The target here is a putative pterin-4-alpha-carbinolamine dehydratase from Chloroflexota, a member of a family known for helping to recycle a pterin cofactor. The binder is a minibinder of 77 residues.

Target sequence: MKELLYKSEIEAALADLHGWHYMKGCIVKTVKTEGFLKAISFVNSVAKLSEDQSHHPQISINFSKVSLCVTTHDAGGITKKDIELARKIDHIKC

Starting binder sequence: HNWLARKSYGGRSVFATVRGDKLTFYVHKGEVERESEEEASREALVVLTVTIPPDEEPREFARYVIDLNLRGLAALS

A model of the two together, with the target as the first chain:
């Protein structure tokens, strides 16, 4: 069973991360890369982390920008899994 | 919108459609026989959206992205 985080817990966790915002039941980040191939490379890195964590974001690529939306759909909100995935994503070099 | 491709990646089905300047991938668990976007989107485990550059032919671009073997598409489920 996954435990939903309260808004105050989410905001505290995001303070330790880089560029993540809480919006409409998701934590979101946009990463600007140096070009489309770099954006694809970044997405592949995110995908590998997601598989390793068995937890998956929604992803959008707009040219060189990658937008991520992370939430725990089965729980209906943000859990520690979302925060941990976001933390690992912050360590991807791009 | 157009139904461009069906591919199998690691035991998962990947479907791609084009609408305007957006390429959308739908990733499902297992092998799936689907004939409509509505069915694909309703059962999709993962959705990835990519903006198509204006100087790219949409079907060629879709194949190029698929051929990059985006493990993320298959792994995002």
């Amino acid at each position: 069973m996954k435990e939903l985080l309260y808004k105050s817990e989410i905001e505290a966790a995001l303070a330790d991360l880089h560029g993540w915002h809480y919006m409409k039941g998701c934590i979101v980040k946009t990463v600007k890369t140096e070009g489309f191939l770099k954006a694809i490379s970044f997405v592949n890195s995110v995908a590998k982390l997601s598989e390793d964590q068995s937890h998956h974001p929604q992803i959008s690529i707009n040219f060189s920008k990658v937008s991520l939306c992370v939430t725990t759909h089965d729980a209906g909100g943000i859990t520690k899994k979302d925060i941990e995935l976001a933390r690992k994503i912050d360590h991807i070099k791009c | 919108h157009n139904w461009l491709a069906r591919k199998s990646y690691g035991g998962r089905s990947v479907f791609a459609t084009v609408r305007g300047d957006k390429l959308t991938f739908y990733v499902h668990k297992g092998e799936v026989e689907r004939e409509s976007e509505e069915e694909a989107s309703r059962e999709a485990l993962v959705v990835l959206t990519v903006t198509i550059p204006p100087d790219e032919e949409p079907r060629e671009f879709a194949r190029y992205v698929i051929d990059l073997n985006l493990r993320g598409l298959a792994a995002l489920s």

The starting design met the target with two elements, its fourth strand and its second helix. The strand lay along the target strand that runs from Q58 to N62. Binder residues T49 and T51 made backbone hydrogen bonds there, while L48 and V50 turned hydrophobic side chains toward the target's I59 and I61. V50 also reached the target's F36, on a helix. From the binder's helix, F61, Y64 and V65 gathered around that same F36, and L76 rested on the target's A47. The interface was therefore mostly greasy, framed by strand pairing.

All structures and outcomes below are computed, not measured: they are what a structure prediction model expects, and real binding may differ.

Each trial changed the parent sequence, meaning the best design so far. A variant became the new parent only if it was predicted to be better.

## Trial 1: L48D, V65I and L70R

Substitutions L48D, V65I and L70R were made together in the starting design, and the set was predicted to impair binding severely. The parent sequence stayed unchanged. L48, on strand 4, had packed against the target's I59 and I61, and V65, on helix 2, against F36; L70 had no steady contact. The variant's pose was too uncertain to read new contacts. A likely contributor is D48, which would put a negative charge against two greasy isoleucines, but the trial did not separate the three changes.

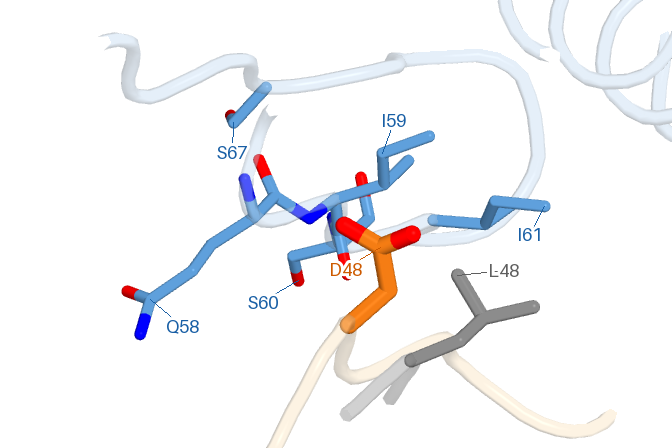
L48D, with the variant laid onto the earlier pose: the old side chain is gray, the new one orange, and the target's Q58, I59, S60, I61 and S67 are blue. Dashes in these pictures mark polar contacts in a single prediction; the description keeps to bonds found in a majority of the models.

## Trial 2: H28L and V46I

H28L, on strand 3, and V46I, on strand 4, were predicted to improve binding clearly as a pair, and both were carried into the parent sequence. Residue 28 had no steady contact before or after. Residue 46 had none as valine, but as isoleucine it packed against the target's A47 and H56. Elsewhere, binder residues V47 and L68 gained backbone hydrogen bonds, to the target's I59 and N44, while T51 lost its packing on N62. The extra carbon of I46 probably helped fill space beside A47, though H28L may have shared in the gain.

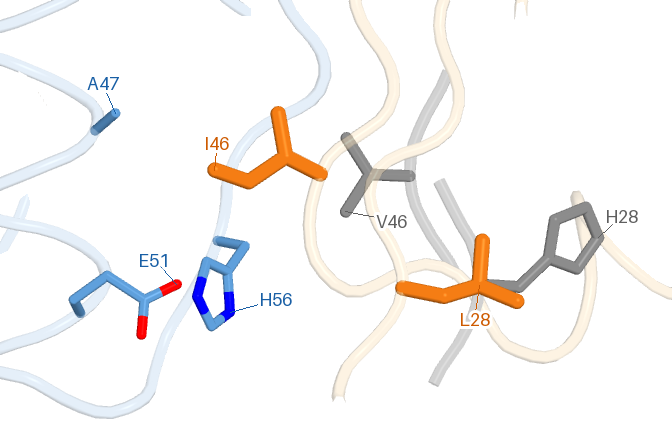
V46I and H28L, shown with the target's A47, E51 and H56.

## Trial 3: V50M

V50M, a single substitution on strand 4, was predicted to destabilize the complex strongly, so the parent sequence was kept. V50 had sat against the target's F36 and I61. With methionine there, the model no longer placed the binder reliably. Methionine is still hydrophobic, so greasiness alone was not enough; its longer, more flexible chain may have suited this spot poorly.

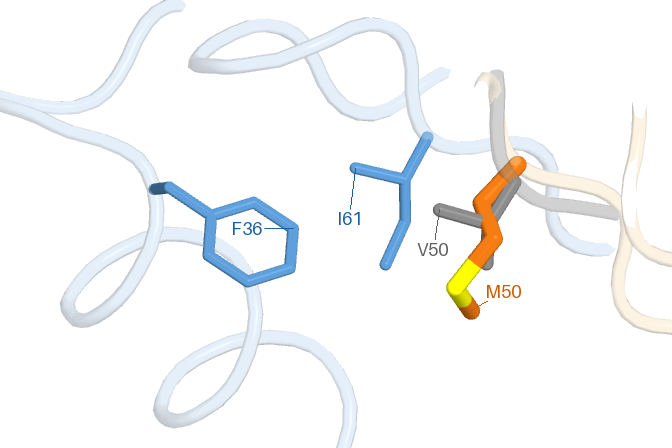
V50M, beside the target's F36 and I61.

## Trial 4: Y64K

Y64K, on helix 2, was predicted to be harmless, leaving binding about level with the parent sequence, which was not changed. The tyrosine had packed on the target's F36; the lysine held no steady contact. T51 meanwhile regained packing on the target's N62. The aromatic contact from residue 64 was apparently dispensable, perhaps because F61 and V65 of the binder also covered F36.

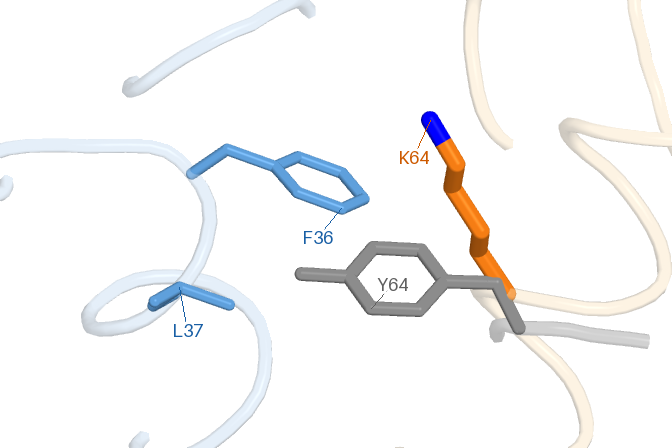
Y64K, near the target's F36 and L37.

## Trial 5: Y64D

Y64D put the opposite charge at the same helix position and was computed to be plainly unfavorable. The parent sequence kept its tyrosine. Aspartate, like lysine, lost the packing on the target's F36, so that lost contact cannot explain why the two variants differed. One possibility is that a short, negatively charged side chain is less at ease near this greasy patch than lysine, with its long carbon chain.

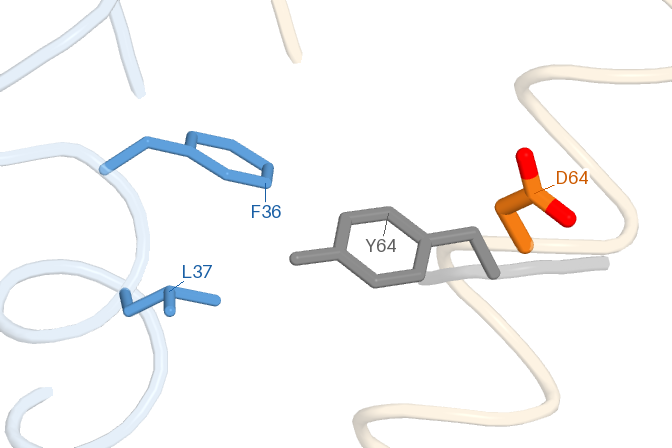
Y64D, near the target's F36 and L37.

## Trial 6: L73F

L73F, farther along helix 2, was predicted to make no real difference, and the parent sequence stood. L73 had only grazed the target's A47, and F73 found no steady partner. The backbone hydrogen bond from the binder's L68 to the target's N44 also disappeared. A larger aromatic ring brought no new contact, which fits a position at the margin of the interface.

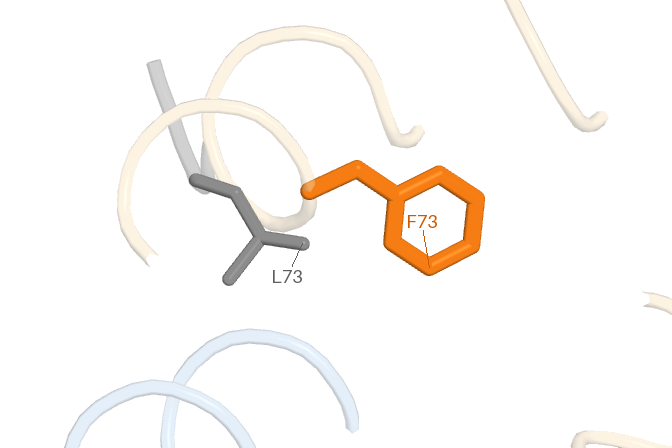
L73F, with the old binder laid onto the new pose; no target residue is close enough to be drawn.

## Trial 7: I46S, F61Y and Y64F

I46S, F61Y and Y64F were tried as a set, which was predicted to be very harmful. None was kept. In the parent sequence, I46 packed on the target's A47 and H56, while F61 and Y64 both packed on F36. No dependable pose remained to show what replaced those contacts. Serine is small and polar, so I46S probably gave up greasy contact, but the blame cannot be divided among the three.

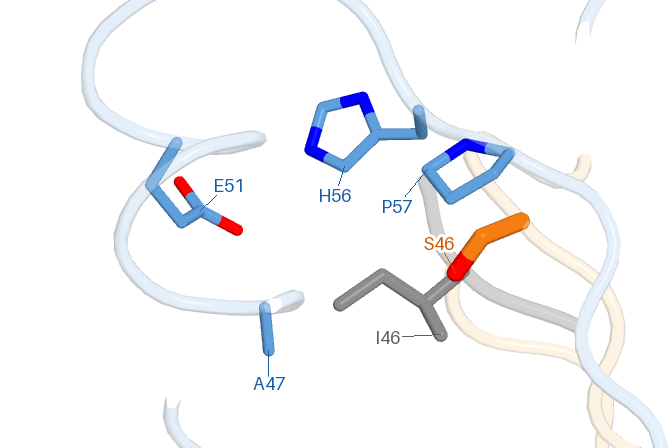
I46S, shown with the target's A47, E51, H56 and P57.

## Trial 8: V47A, T49V and V50I

V47A, T49V and V50I, three neighbors on strand 4, were together predicted to be neutral, and the parent sequence was retained. A47 and V49 kept the strand's backbone hydrogen bonds to the target, and V49 still packed on S60. I50 held the same partners as V50, namely F36 and I61. Small changes appeared elsewhere: T51 exchanged a hydrogen bond to the target's N62 for packing on it, and L68 lost its backbone bond to N44. Isoleucine resembles valine in being branched close to the backbone, which may be why residue 50 tolerated it in this company.

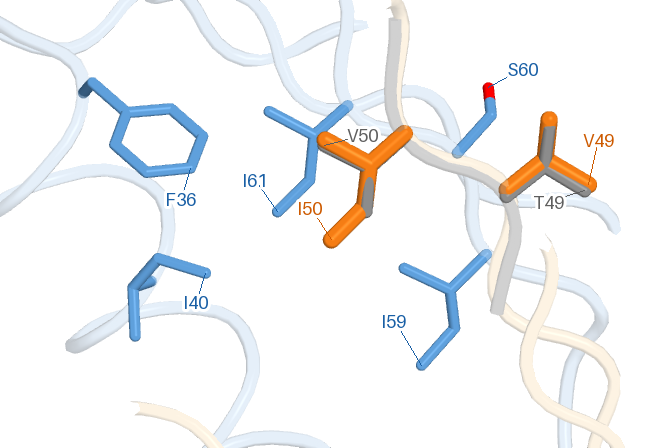
T49V and V50I, shown with the target's F36, I40, I59, S60 and I61.

## Trial 9: V50L and L76A

V50L and L76A, one on the strand and one on helix 2, were predicted to destabilize the complex greatly when combined, and the parent sequence was left alone. V50 had packed on the target's F36 and I61, and L76 on K48. The model gave no trustworthy pose for the pair. Leucine carries its branch farther out than valine does, which may have fitted poorly, yet the shortened residue 76 could also have contributed.

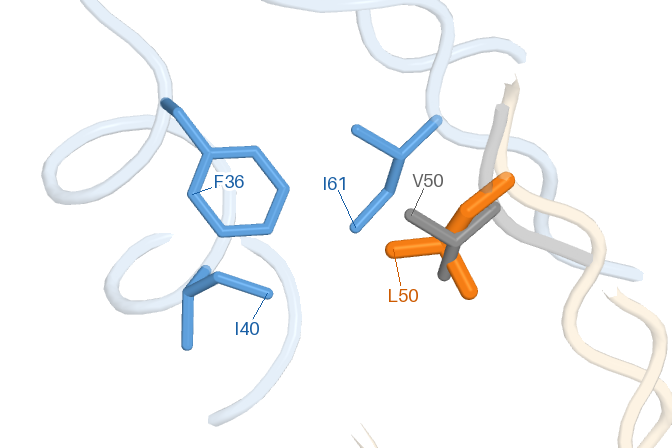
V50L, shown with the target's F36, I40 and I61.

## Trial 10: L45I, T51F and L68I

With L45I, T51F and L68I introduced together, binding was predicted to be essentially unchanged, and the parent sequence was not updated. I45 still packed on the target's H56. F51 kept the backbone hydrogen bond with I61, losing its side-chain packing on F63 and its hydrogen bond to N62 but packing on N62 instead. I68, on helix 2, still covered L37 and I40 without the backbone bond to N44. Exchanging one greasy residue for another of equal size probably preserved most of the contact at 45 and 68.

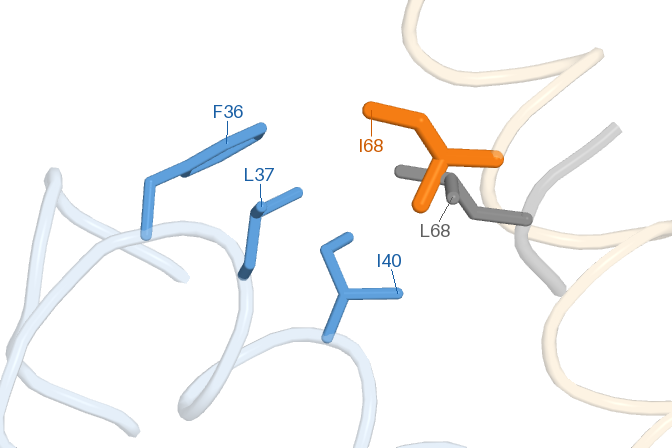
L68I, shown with the target's F36, L37 and I40.

## Trial 11: N2S, G10D and N69Q

N2S, G10D and N69Q together were predicted to improve binding clearly, and all three entered the parent sequence. Residues 2 and 10, in loops, made no steady contact in either version. On helix 2, N69 had packed on the target's I40 and hydrogen-bonded to N44, whereas Q69 only brushed N44. V47's backbone bond to I59 was lost as well. The contacts therefore do not explain the gain, and no single substitution can be credited.

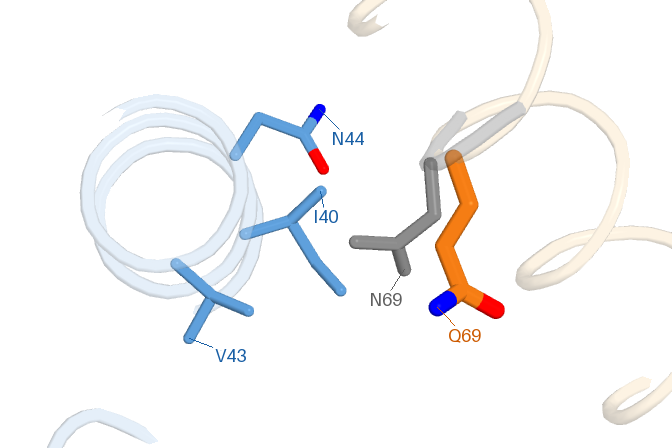
N69Q, shown with the target's I40, V43 and N44.

## Trial 12: V50T

V50T, alone on strand 4, was computed to be highly unfavorable, so valine remained in the parent sequence. Before the change, V50 packed on the target's F36 and I61; afterward, no pose could be trusted. Threonine is close to valine in size and shape but carries a hydroxyl group, which suggests that polarity is costly between those two greasy residues.

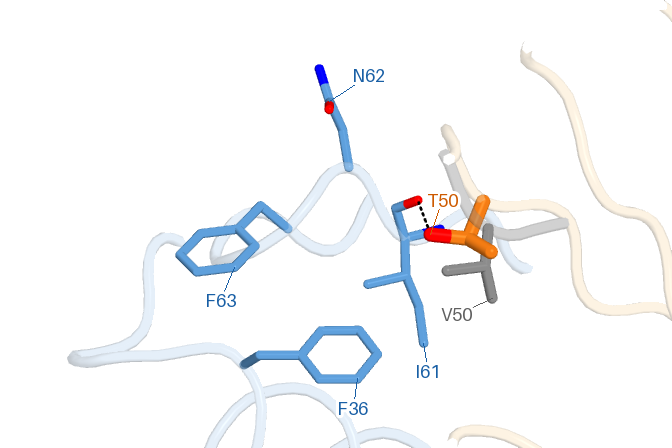
V50T, shown with the target's F36, I61, N62 and F63.

## Trial 13: V65Q and Q69P

V65Q and Q69P, both on helix 2, were jointly predicted to be very damaging, and the parent sequence was kept. V65 had packed on the target's F36, while Q69 had touched N44 only lightly. The new contacts could not be read with confidence. Glutamine brings polarity to a greasy contact and proline can disrupt a helix, so either may have been responsible.

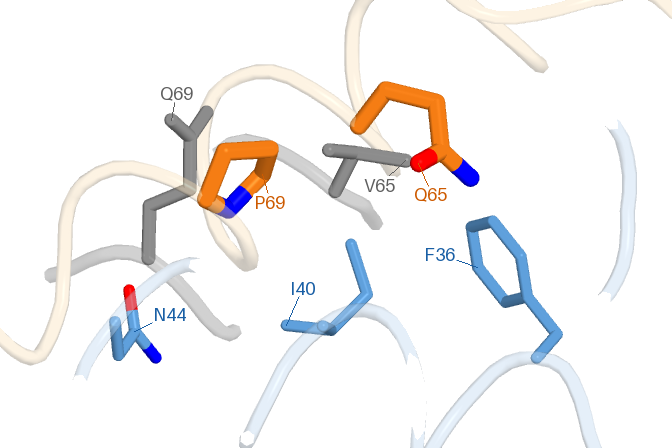
V65Q and Q69P, shown with the target's F36, I40 and N44.

## Trial 14: L48I, V65G and Q69K

L48I, V65G and Q69K, taken together, were predicted to weaken binding drastically. The parent sequence did not change. Its L48 packed on the target's V43, I59 and I61, its V65 on F36, and its Q69 lightly on N44. No settled pose emerged for the variant. Glycine has no side chain to cover F36, a plausible part of the loss, but the effect of L48I remained hidden within the group.

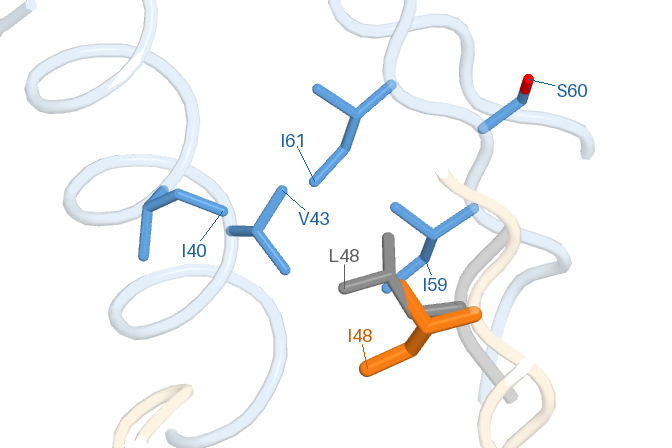
L48I, shown with the target's I40, V43, I59, S60 and I61.

## Trial 15: G72P

G72P, on helix 2, was predicted to be harmless, and the parent sequence stayed as it was. G72 had made only slight contact with the target's N44, and P72 made none that lasted. Binder residues T51 and P54 gained packing on N62 and F63. Proline often disturbs helices, but no such cost showed here, perhaps because the position contributed so little contact.

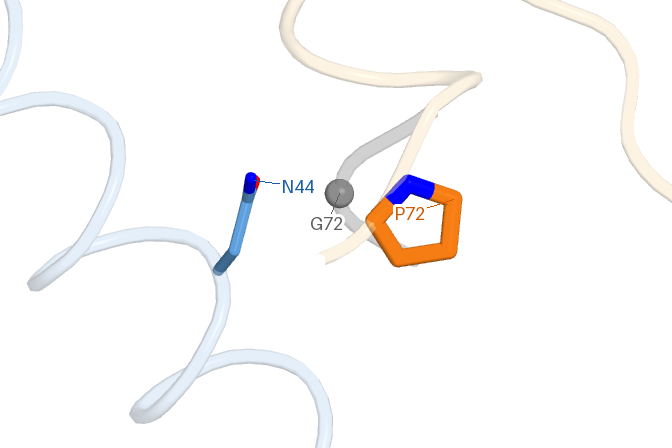
G72P, near the target's N44.

## Trial 16: R12K, T49V and V50K

R12K, T49V and V50K were combined, and the result was predicted to be a severe loss of binding; the parent sequence was retained. R12, on strand 2, had formed a salt bridge with the target's E51. T49 had paired with the target strand and packed on S60, and V50 had packed on F36 and I61. The variant's contacts were too uncertain to describe. A charged lysine at 50 would sit badly among greasy neighbors and is a likely contributor, though not an isolated one.

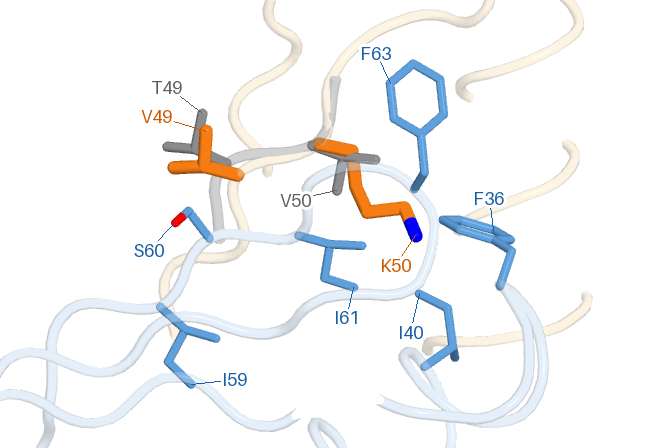
T49V and V50K, with the variant laid onto the earlier pose and the target's F36, I40, I59, S60, I61 and F63 drawn.

## Trial 17: L68M and L76I

L68M and L76I, both on helix 2, were predicted to impair binding plainly as a pair, so neither was adopted. L68 had packed on the target's L37 and I40, with a backbone hydrogen bond to N44; M68 touched all three only faintly. I76 still packed on N44 and added K48. The weakened contact at 68 probably outweighed the small gain at 76.

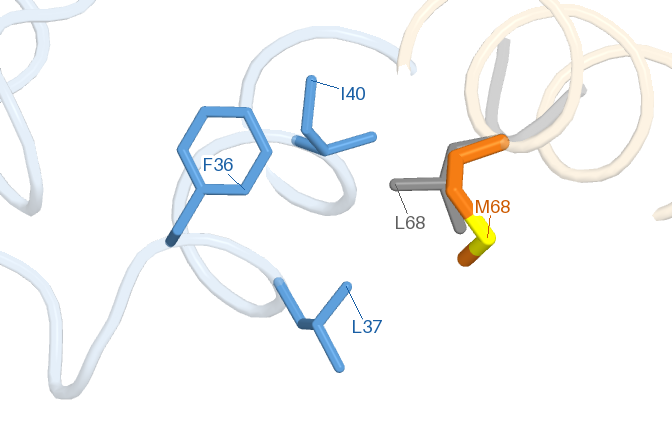
L68M, shown with the target's F36, L37 and I40.

## Trial 18: L45I, L48A and L68G

L45I, L48A and L68G were predicted, as a group, to be severely harmful, and the parent sequence was kept. L45 had made a backbone hydrogen bond to the target's H56, L48 had packed on V43, I59 and I61, and L68 had covered L37 and I40. The model lost confidence in how the variant sat. Alanine and glycine both remove greasy bulk, which likely mattered, but their shares cannot be separated.

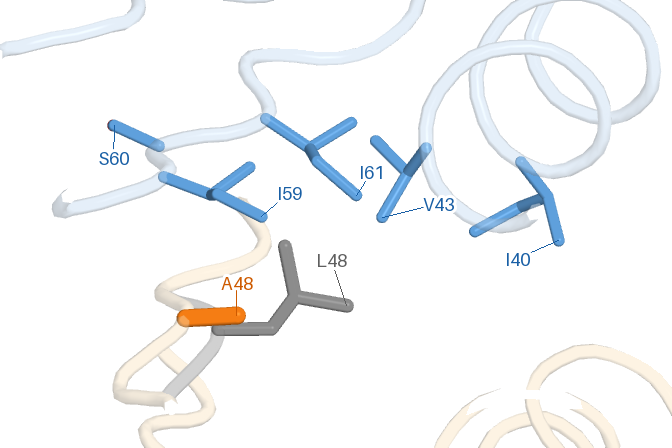
L48A, shown with the target's I40, V43, I59, S60 and I61.

## Trial 19: R12Y

R12Y, a single substitution on strand 2, was predicted to improve binding greatly, and it joined the parent sequence. R12 had held a salt bridge with the target's E51. Y12 instead hydrogen-bonded to K48 and E51 and packed on E51. The binder's K29 now formed a salt bridge with E51, A44 gained a backbone hydrogen bond to H56, and I46 packed on V46; only T51's packing on F63 was lost. Tyrosine can offer both an aromatic surface and a hydrogen-bonding group, which may explain why it served better here than a charge alone.

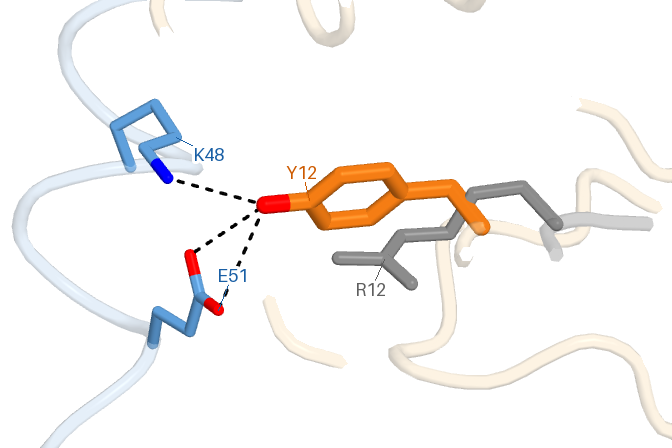
R12Y, shown with the target's K48 and E51.

## The best design and what this target wants

The best design carried H28L, V46I, N2S, G10D, N69Q and R12Y, and was predicted to bind far better than the starting design.

Final binder sequence: HSWLARKSYDGYSVFATVRGDKLTFYVLKGEVERESEEEASREALIVLTVTIPPDEEPREFARYVIDLQLRGLAALS

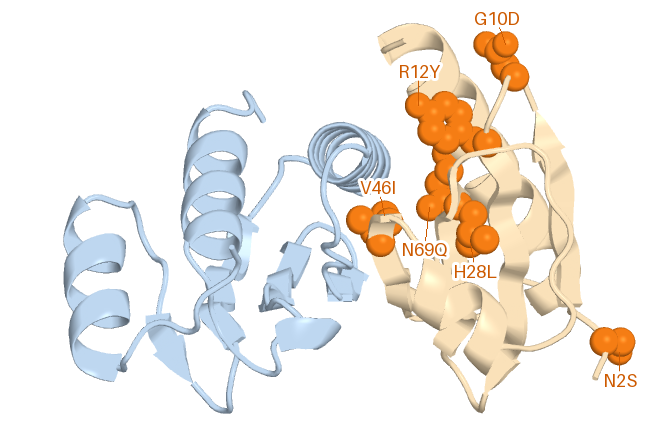
The whole final complex, with the target in pale blue, the binder in pale orange, and the side chains that differ from the start as orange spheres.

The predictions favor a binder whose strand 4 pairs with the target's I59 and I61 while presenting greasy side chains. Position 50 gave the clearest lesson. Beside F36 and I61 it favored valine and, within a neutral group, accepted isoleucine; methionine and threonine each failed alone, and leucine and lysine appeared only in failing groups. Position 48 is best left as leucine, although its replacements were never tested singly. Isoleucine looks suitable at 46, near A47 and H56, with some doubt because it arrived alongside H28L.

On helix 2, hydrophobic residues at 61, 65 and 68 cover F36, L37 and I40. Keeping them is the cautious choice, since changes at 65 always came in failing groups, while isoleucine at 68 was tolerated in a neutral one. Position 64 is more forgiving, but aspartate should be avoided there. Positions 72 and 73 tolerated the single changes tried.

At the polar edge near K48 and E51, the predictions favor tyrosine at position 12, with K29 nearby to pair with E51. In short, they favor compact, greasy side chains facing the target's F36, I59 and I61, and an aromatic residue that can also hydrogen-bond beside its charged edge. They warn against polar or charged groups in the greasy center.